The target is the transposase IS116/IS110/IS902 C-terminal domain-containing protein from an uncultured Gammaproteobacteria bacterium.

Target sequence: MQRSLEKGDLNKTLFSPKSEAFEALQYLVTRLEQLGKMRSGENNHLQASLNKATSKSIKTMLRAIDKQAQLVEDEIKTLVDNDKQLKHQVKLLLSIDGIGNKTAWAIIAYMGAISLFDNAKQVASFAGLNPKNNTIRNWH

Starting minibinder sequence: MMSIEEKKKKVKKIEKRFVKAFSDMPIRKPVVKLFFKLFKKNLGSPQAIIVWELIKSILNRSPPEDQEELEEDLEELKELL

Modelled complex:
């Protein structure tokens, strides 16, 4: 039975939703994106703020968002380190010039979500995943 | 044989068709643009085939109306490798 299945090709490896670890990665990457959107919104509030108490509240929220983003990134690193399939997939993507950790995690999570929701239904949690930021650091 | 710069020019023409085909897909469109940028950056290295597989996968899993035309473009991209 197992020998009748084709294996080893990159497309199957990256786009087959399989494990609790894969599902956890999808949630964590989605959370990272949510935190990024919250951060952008608070930055816009800070730029518009004319009141010291309001600015202080916004800066406190930005620090909390940054702390949560770092905790989520650390959780992703632990998850990948502890799962042989994810570790291999991340390593393979990192071999591509221009891909860094965050981009590799996003590709794996995003392409896995496409595989799960390829029909007309898409999960709203992926609606804002957007590598359109202008930062070259996101590709390394 | 085509130079790397001639190959990048051909890739950009194909990229424009892919981006247009995914223009109403706000999640897929940025990913398509990313994959083409990576493809151009990795032309001339073995890793470009990995990026080609990423482009193939997004086309097959999120087929736009003109998928058959883009499948021909995808094979043309592979010939640049």
């Amino acid at each position: 039975m197992q020998r009748s299945l084709e294996k080893g090709d990159l497309n199957k490896t990256l786009f087959s939703p399989k494990s609790e670890a894969f599902e956890a990665l999808q949630y964590l990457v989605t959370r990272l994106e949510q935190l990024g959107k919250m951060r952008s919104g608070e930055n816009n509030h800070l730029q518009a703020s004319l009141n010291k108490a309001t600015s202080k509240s916004i800066k406190t929220m930005l620090r909390a968002i940054d702390k949560q983003a770092q905790l989520v990134e650390d959780e992703i690193k632990t998850l990948v380190d502890n799962d042989k399939q994810l570790k291999h997939q991340v390593k393979l993507l990192l071999s591509i010039d221009g891909i860094g950790n965050k981009t590799a995690w996003a590709i794996i999570a995003y392409m896995g979500a496409i595989s799960l929701f390829d029909n007309a239904k898409q999960v709203a949690s992926f609606a804002g995943l957007n590598p359109k930021n202008n930062t070259i650091r996101n590709w390394h | 044989m085509m130079s790397i710069e001639e190959k990048k020019k051909k890739v950009k023409k194909i990229e424009k068709r892919f981006v247009k085909a995914f223009s109403d897909m706000p999640i897929r469109k940025p990913v398509v643009k990313l994959f083409f940028k990576l493809f151009k950056k990795n032309l001339g290295s073995p890793q470009a085939i990995i990026v080609w597989e990423l482009i193939k996968s997004i086309l097959n899993r999120s087929p736009p109306e003109d998928q058959e035309e883009l499948e021909e473009d995808l094979e043309e991209l592979k010939e640049l490798l």

All structures and outcomes here are computed rather than measured, so real binding may differ.

## Trial 1: K41L and Q47R

What happens when the binder's Lys41, which lies against target Asp97 and Gly98, becomes leucine, and Gln47, against target Ser95 and Ile96, becomes arginine? The variant is predicted to bind much more weakly than the starting design, which remains the parent sequence. No reliable pose emerges, so contacts cannot explain the loss.

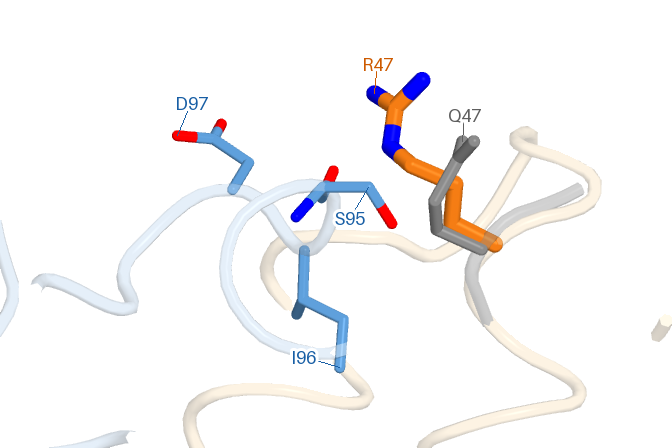
Q47R overlaid on the parent pose near target Ser95, Ile96 and Asp97, with the old side chain gray, the new orange and target residues blue. Throughout, dashed lines are the polar contacts of just the one model drawn; the text goes by what most predictions agree on, which may be fewer bonds.

## Trial 2: P30V and R61Y

Binder Pro30 touches target Asn130 and Pro131, and Arg61 touches target Ile114; how do valine and tyrosine fare in their places? The pair is expected to reduce affinity sharply. The binder's placement becomes uncertain, leaving the cause unclear.

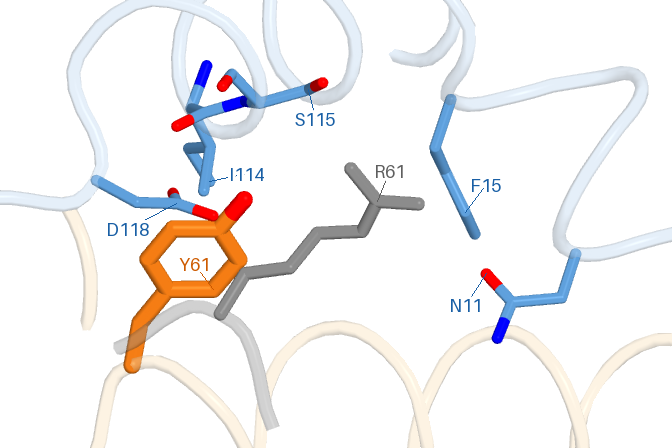
R61Y overlaid on the parent pose near target Phe15, Ile114 and Asp118.

## Trial 3: I27M and V31M

What do two methionines do in binder helix 2, where Ile27 meets target Phe126 and Val31 has no consistent partner? This design is predicted to bind more tightly and becomes the parent sequence. In a shifted pose, both methionines reach target Tyr110, and Met31 also meets Ile107. Their long, flexible side chains probably fit this hydrophobic patch, though neither is tested alone.

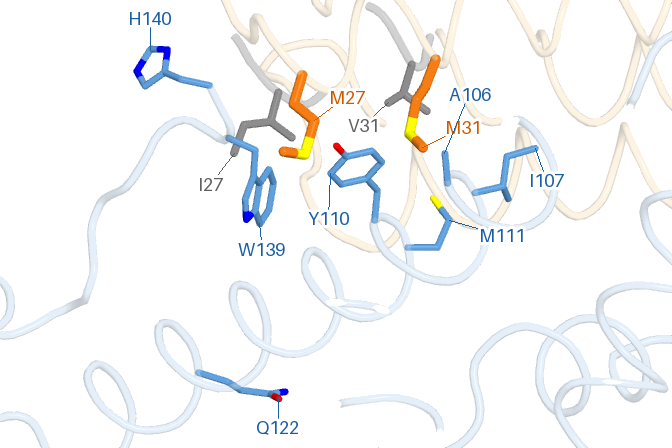
I27M and V31M with target Ile107, Tyr110 and Met111.

## Trial 4: K41R, N42E and I50V

How does the binder respond to changing Lys41, beside target Asp97 and Gly98, Asn42, hydrogen-bonded to the Asp97 backbone, and Ile50, against target Leu10 and Ile96? It is a poorer predicted binder, and the parent stays. It docks differently: Arg41 hydrogen-bonds to the backbone of target Phe126, Glu42 lies against that residue, and Val50 grazes Gln122. Glutamate may be unwelcome beside the acidic Asp97.

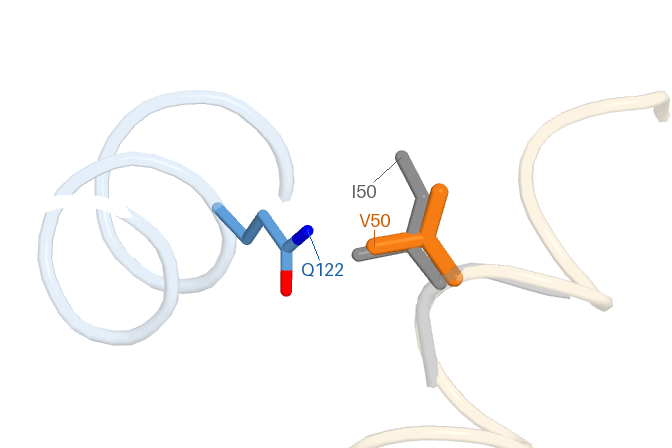
I50V near target Gln122, with the parent overlaid on the new pose.

## Trial 5: M31G and R61Q

Binder Met31 covers target Ile107 and Tyr110, while Arg61 touches target Phe15 and Ile114 and hydrogen-bonds to Ser115; what follows from glycine and glutamine there? Predicted binding is far weaker. The pose shifts, Gly31 has no steady contact, and Gln61 meets target Phe117. Binder Met27, Arg28 and Leu38 also lose contacts. Glycine removes a hydrophobic side chain and may loosen the helix.

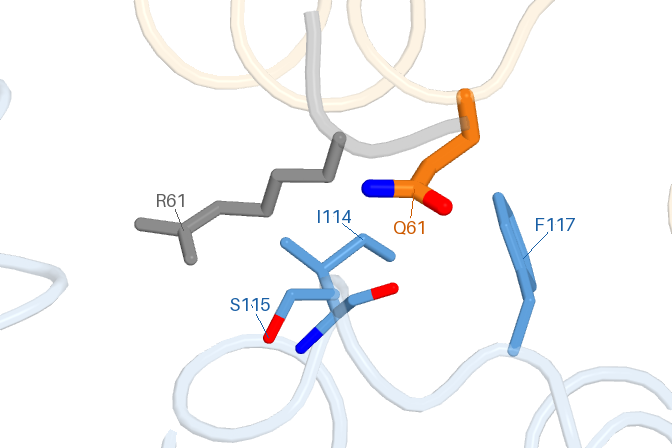
R61Q near target Ile114, Ser115 and Phe117.

## Trial 6: L38S and N42M

What if serine replaces binder Leu38, which rests on target Ile96, Gly98 and Ile99, and methionine replaces Asn42, the partner of target Asp97? The substitutions are expected to reduce affinity. In a different pose, Ser38 meets target Phe126 and Met42 meets Leu129. Losing both nonpolar bulk and a backbone hydrogen bond plausibly releases the target's Ile96–Ile99 loop.

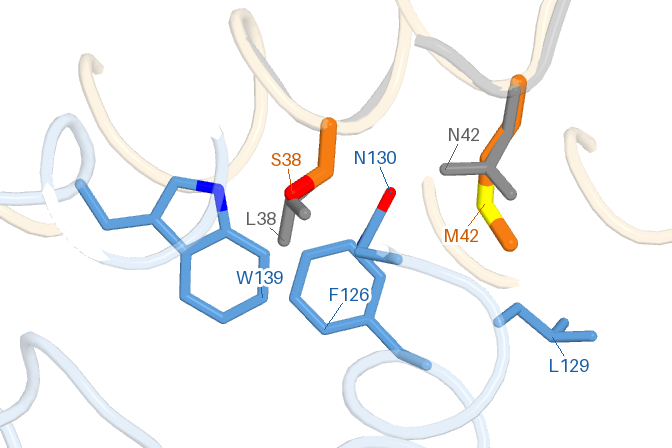
L38S and N42M with target Phe126 and Leu129.

## Trial 7: E53L and L54D

In binder helix 3, Glu53 touches target Leu10, and Leu54 touches target Leu14 and Leu93; what comes of moving the acid along by one position? The variant is predicted to bind more weakly. It adopts another pose, with Leu53 lacking a regular partner and Asp54 against target Met111. A charge probably suits the greasy surroundings of position 54 poorly.

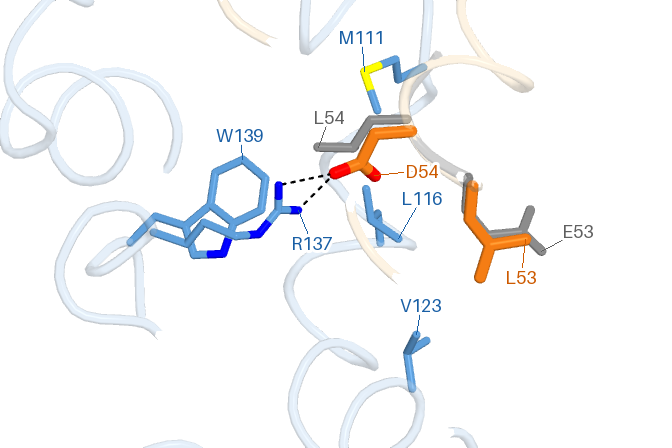
L54D and E53L with target Met111, Leu116 and Val123.

## Trial 8: L34Y, I49A and V51F

What is the effect of enlarging binder Leu34, which brushes target Thr103 and Ile107, and Val51, which sits on target Ile96, while trimming the unengaged Ile49? The result is a far poorer predicted binder. No dependable pose forms. The two rings might crowd the interface, but there are no contacts to confirm this.

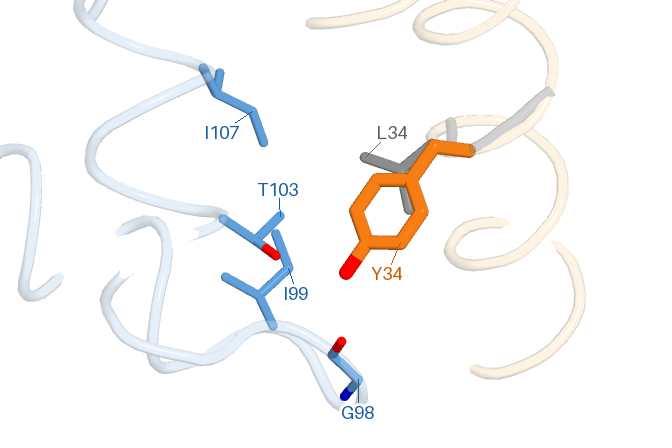
L34Y overlaid on the parent pose near target Thr103 and Ile107.

## Trial 9: R28F and I50M

Binder Arg28 touches target Ile114, and Ile50 touches target Leu10 and Ile96; how do phenylalanine and methionine compare? Predicted affinity is about the same, so the parent is kept. The pose shifts, Phe28 finds no steady partner, and binder Leu38 loses target Ile96. Met50 lies on target Leu92 and Ile96, apparently doing much the same job as isoleucine.

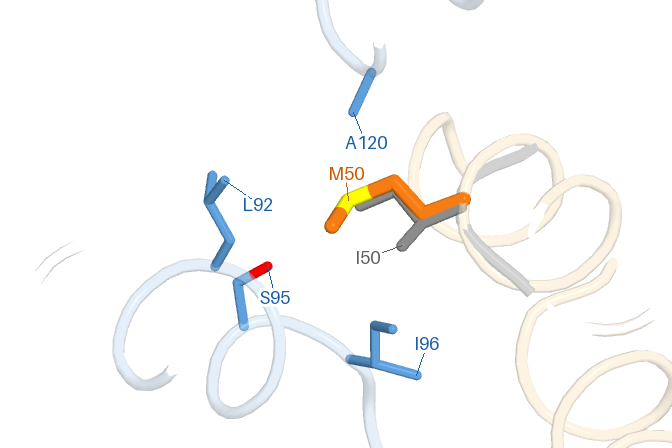
I50M near target Leu92, Ser95 and Ile96.

## Trial 10: I58H and R61L

What happens when histidine replaces binder Ile58, which skims target Met111 and Ile114, and leucine replaces Arg61, which contacts target Phe15, Ile114 and Ser115? The pair is expected to enhance affinity and is carried forward. The pose shifts, and binder Met27 leaves target Tyr110. His58 now hydrogen-bonds to Tyr110 and presses against it and Met111, while Leu61 also meets Met111. A polar ring and a nonpolar neighbor seem well matched to tyrosine and methionine.

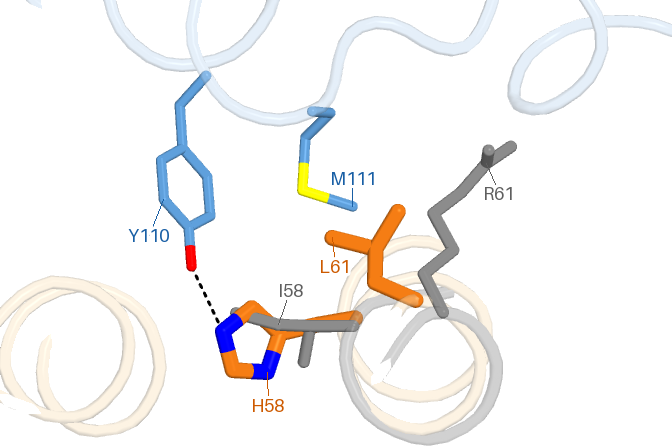
R61L and I58H with target Tyr110 and Met111.

## Trial 11: K41R and Q47F

How do arginine and phenylalanine serve in place of binder Lys41, at target Asp97 and Gly98, and Gln47, at target Ser95 and Ile96? Binding is predicted to be much weaker, with no trustworthy pose. As in trial 1, both positions change together, so their effects cannot be separated.

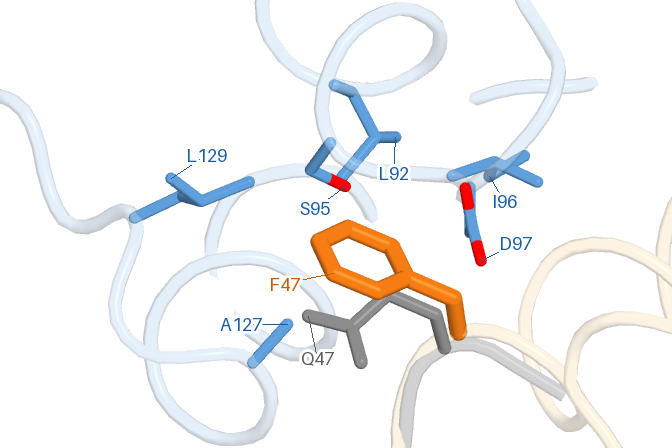
Q47F overlaid on the parent pose near target Ser95, Ile96 and Asp97.

## Trial 12: I49E, W52Y and K56S

Binder Ile49, Trp52 and Lys56 make no steady contact with the target, so what does replacing them do? It yields a better predicted binder, the new parent sequence. The replacements make no steady contact either, and binder Leu34 loses target Ile107. Contacts do not explain the gain; a less hydrophobic exposed face on helix 3 may contribute.

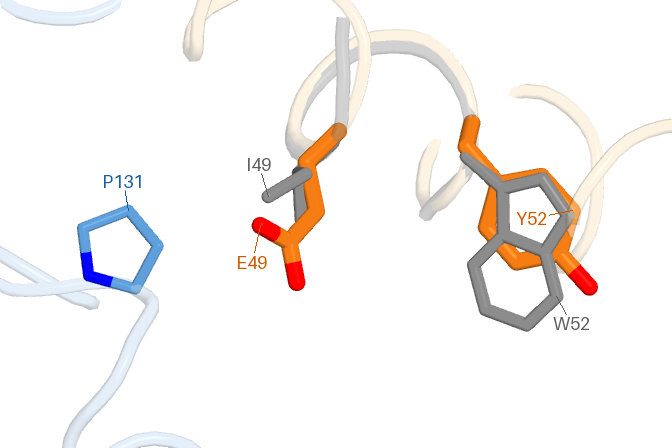
I49E and W52Y with target Pro131.

## Trial 13: Q47W and E53L

What if binder Gln47, against target Ser95 and Ile96, becomes tryptophan, and Glu53, now without a regular partner, becomes leucine? The change is expected to reduce affinity greatly. Trp47 keeps the same neighbors in a shifted pose, and Leu53 gains none. Contacts reveal little, though this site may favor glutamine's particular size and polarity.

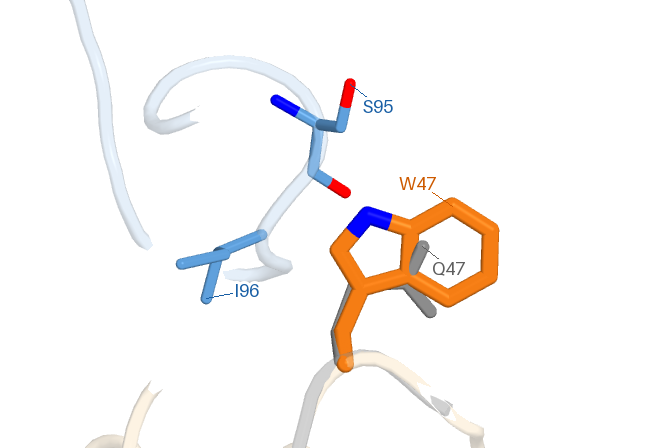
Q47W with target Ser95 and Ile96.

## Trial 14: F35L and H58Q

Binder Phe35 spans target Ile107, Tyr110 and Met111, and His58 hydrogen-bonds to Tyr110; what results from replacing both rings? The variant is predicted to bind more weakly. The pose shifts, Leu35 has no lasting contact, and Gln58 only grazes target Met111 and Ile114. Both rings probably help hold the patch around Tyr110.

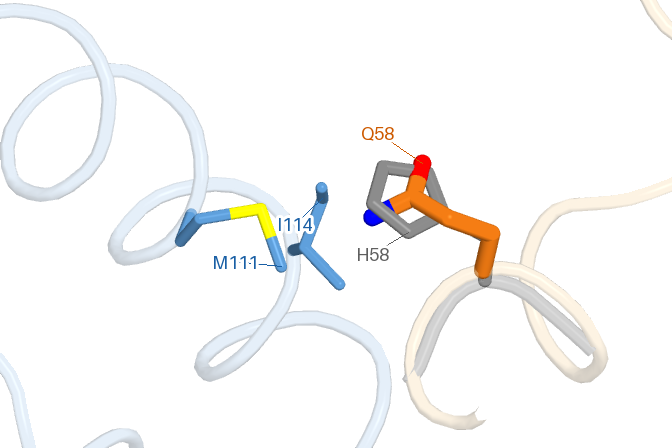
H58Q near target Met111 and Ile114.

## Trial 15: L34P and N60I

How do proline at binder Leu34, which lightly touches target Thr103, and isoleucine at the unengaged Asn60 play out? They make a much poorer predicted binder. Pro34 has no steady contact, Ile60 meets target Asp118, and binder Phe35 loses target Met111. Proline cannot donate a backbone hydrogen bond and may distort helix 2.

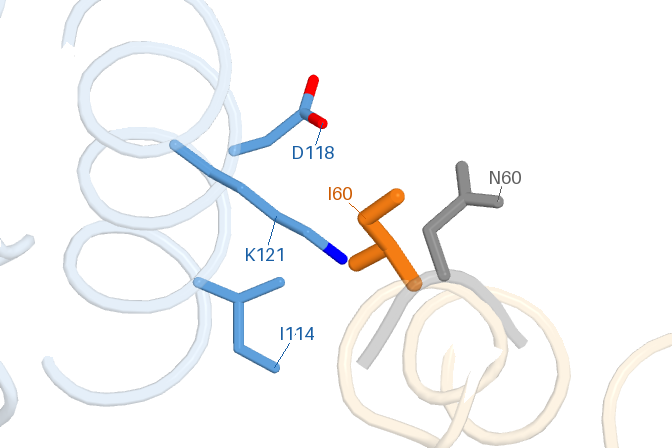
N60I near target Ile114, Asp118 and Lys121.

## Trial 16: M31I and L61R

What follows when binder Met31, on target Ile107 and Tyr110, becomes isoleucine, and Leu61, now on target Ile114, reverts to arginine? Predicted affinity falls steeply. Arg61 forms a salt bridge with target Asp118, but Ile31 has no steady contact and binder Arg28 loses target Tyr110. Like valine and glycine, isoleucine may lack the reach needed at position 31.

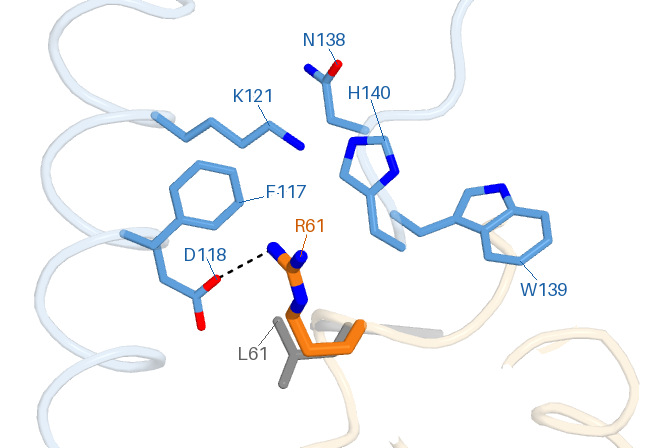
L61R near target Phe117, Asp118 and Lys121.

## Trial 17: Q47T, I50L and H58W

What comes of changing binder Gln47, at target Ser95 and Ile96, Ile50, at target Leu92 and Ile96, and His58, at target Tyr110? This design is predicted to bind far more weakly. In a shifted pose, Leu50 keeps its partners, but Thr47 only brushes Ser95. Trp58 lies on target Tyr110 and Met111 without the hydrogen bond, and binder Phe35 loses Tyr110. Weakened contacts at both ends of the interface could account for the drop.

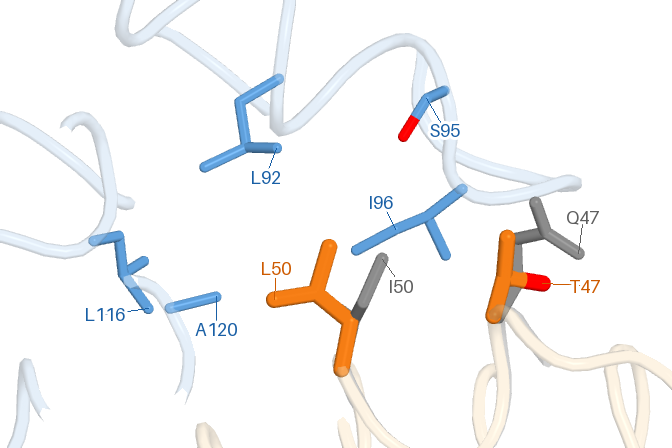
I50L and Q47T with target Leu92, Ser95 and Ile96.

## Trial 18: E53S and L54M

Binder Glu53 has no regular partner, and Leu54 now rests on target Ile107 and Met111; how do serine and methionine fare? Expected affinity is essentially unchanged, and the parent stays. Ser53 touches target Leu10 and hydrogen-bonds to Asn11, Met54 meets target Phe15, Leu93 and Met111, and binder Leu34 regains target Ile107. The added contacts bring no clear benefit, perhaps because polar ones merely replace bonds to water.

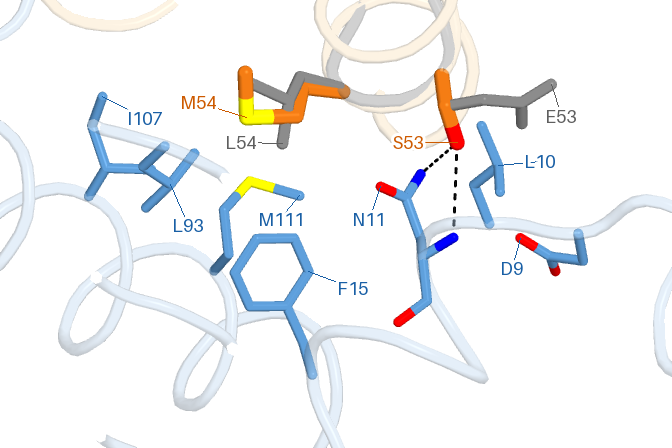
L54M and E53S with target Asn11, Phe15, Leu93 and Met111.

## Trial 19: E49K and H58I

What happens if the binder's unengaged Glu49 becomes lysine and His58, bonded to target Tyr110, reverts to isoleucine? The pair is expected to reduce affinity. Lys49 stays unengaged, and Ile58 meets target Met111 in a shifted pose. Binder Leu38 gains target Ile96 and Leu54 trades Met111 for Leu93, but Phe35 loses Tyr110. Again, the missing histidine hydrogen bond is a plausible cause.

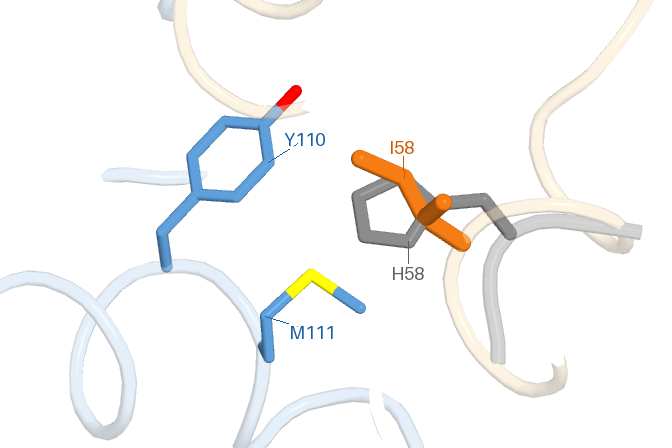
H58I with target Tyr110 and Met111.

## The resulting design

Which design comes out best? The one from trial 12, carrying I27M, V31M, I49E, W52Y, K56S, I58H and R61L. It is predicted to bind much more tightly than the starting design, with a confidently modelled interface.

Final sequence: MMSIEEKKKKVKKIEKRFVKAFSDMPMRKPMVKLFFKLFKKNLGSPQAEIVYELISSHLNLSPPEDQEELEEDLEELKELL

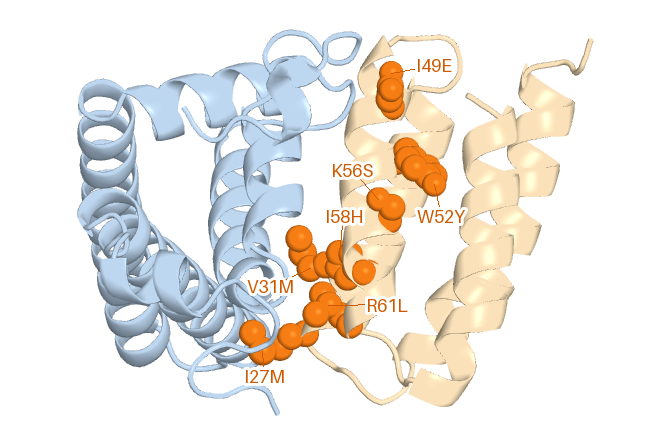
The final complex, with the target pale blue, the binder pale orange and side chains that differ from the start as orange spheres.

## What the target wants

What do the predictions favor? Since substitutions always come in groups, each preference is an inference, but two regions stand out. On the target's Ile107, Tyr110, Met111 and Ile114, they favor the binder's long Met31, aromatic Phe35 and hydrogen-bonding His58, supported by nonpolar Leu54 and Leu61, with Arg28 against Tyr110. Along target Leu92 to Ile99, they favor nonpolar binder Leu38, Ile50 and Val51, together with Lys41 beside Asp97, Asn42 bonded to its backbone, and Gln47 against Ser95 and Ile96. Methionine appears tolerated at binder positions 50 and 54, and a more polar exposed face on helix 3 may help.

The predictions disfavor designs that replace binder Gln47 or His58, shorten Met31, shrink Phe35 or Leu38, put an acid at 42 or 54, add rings at 34 and 51, or place proline at 34.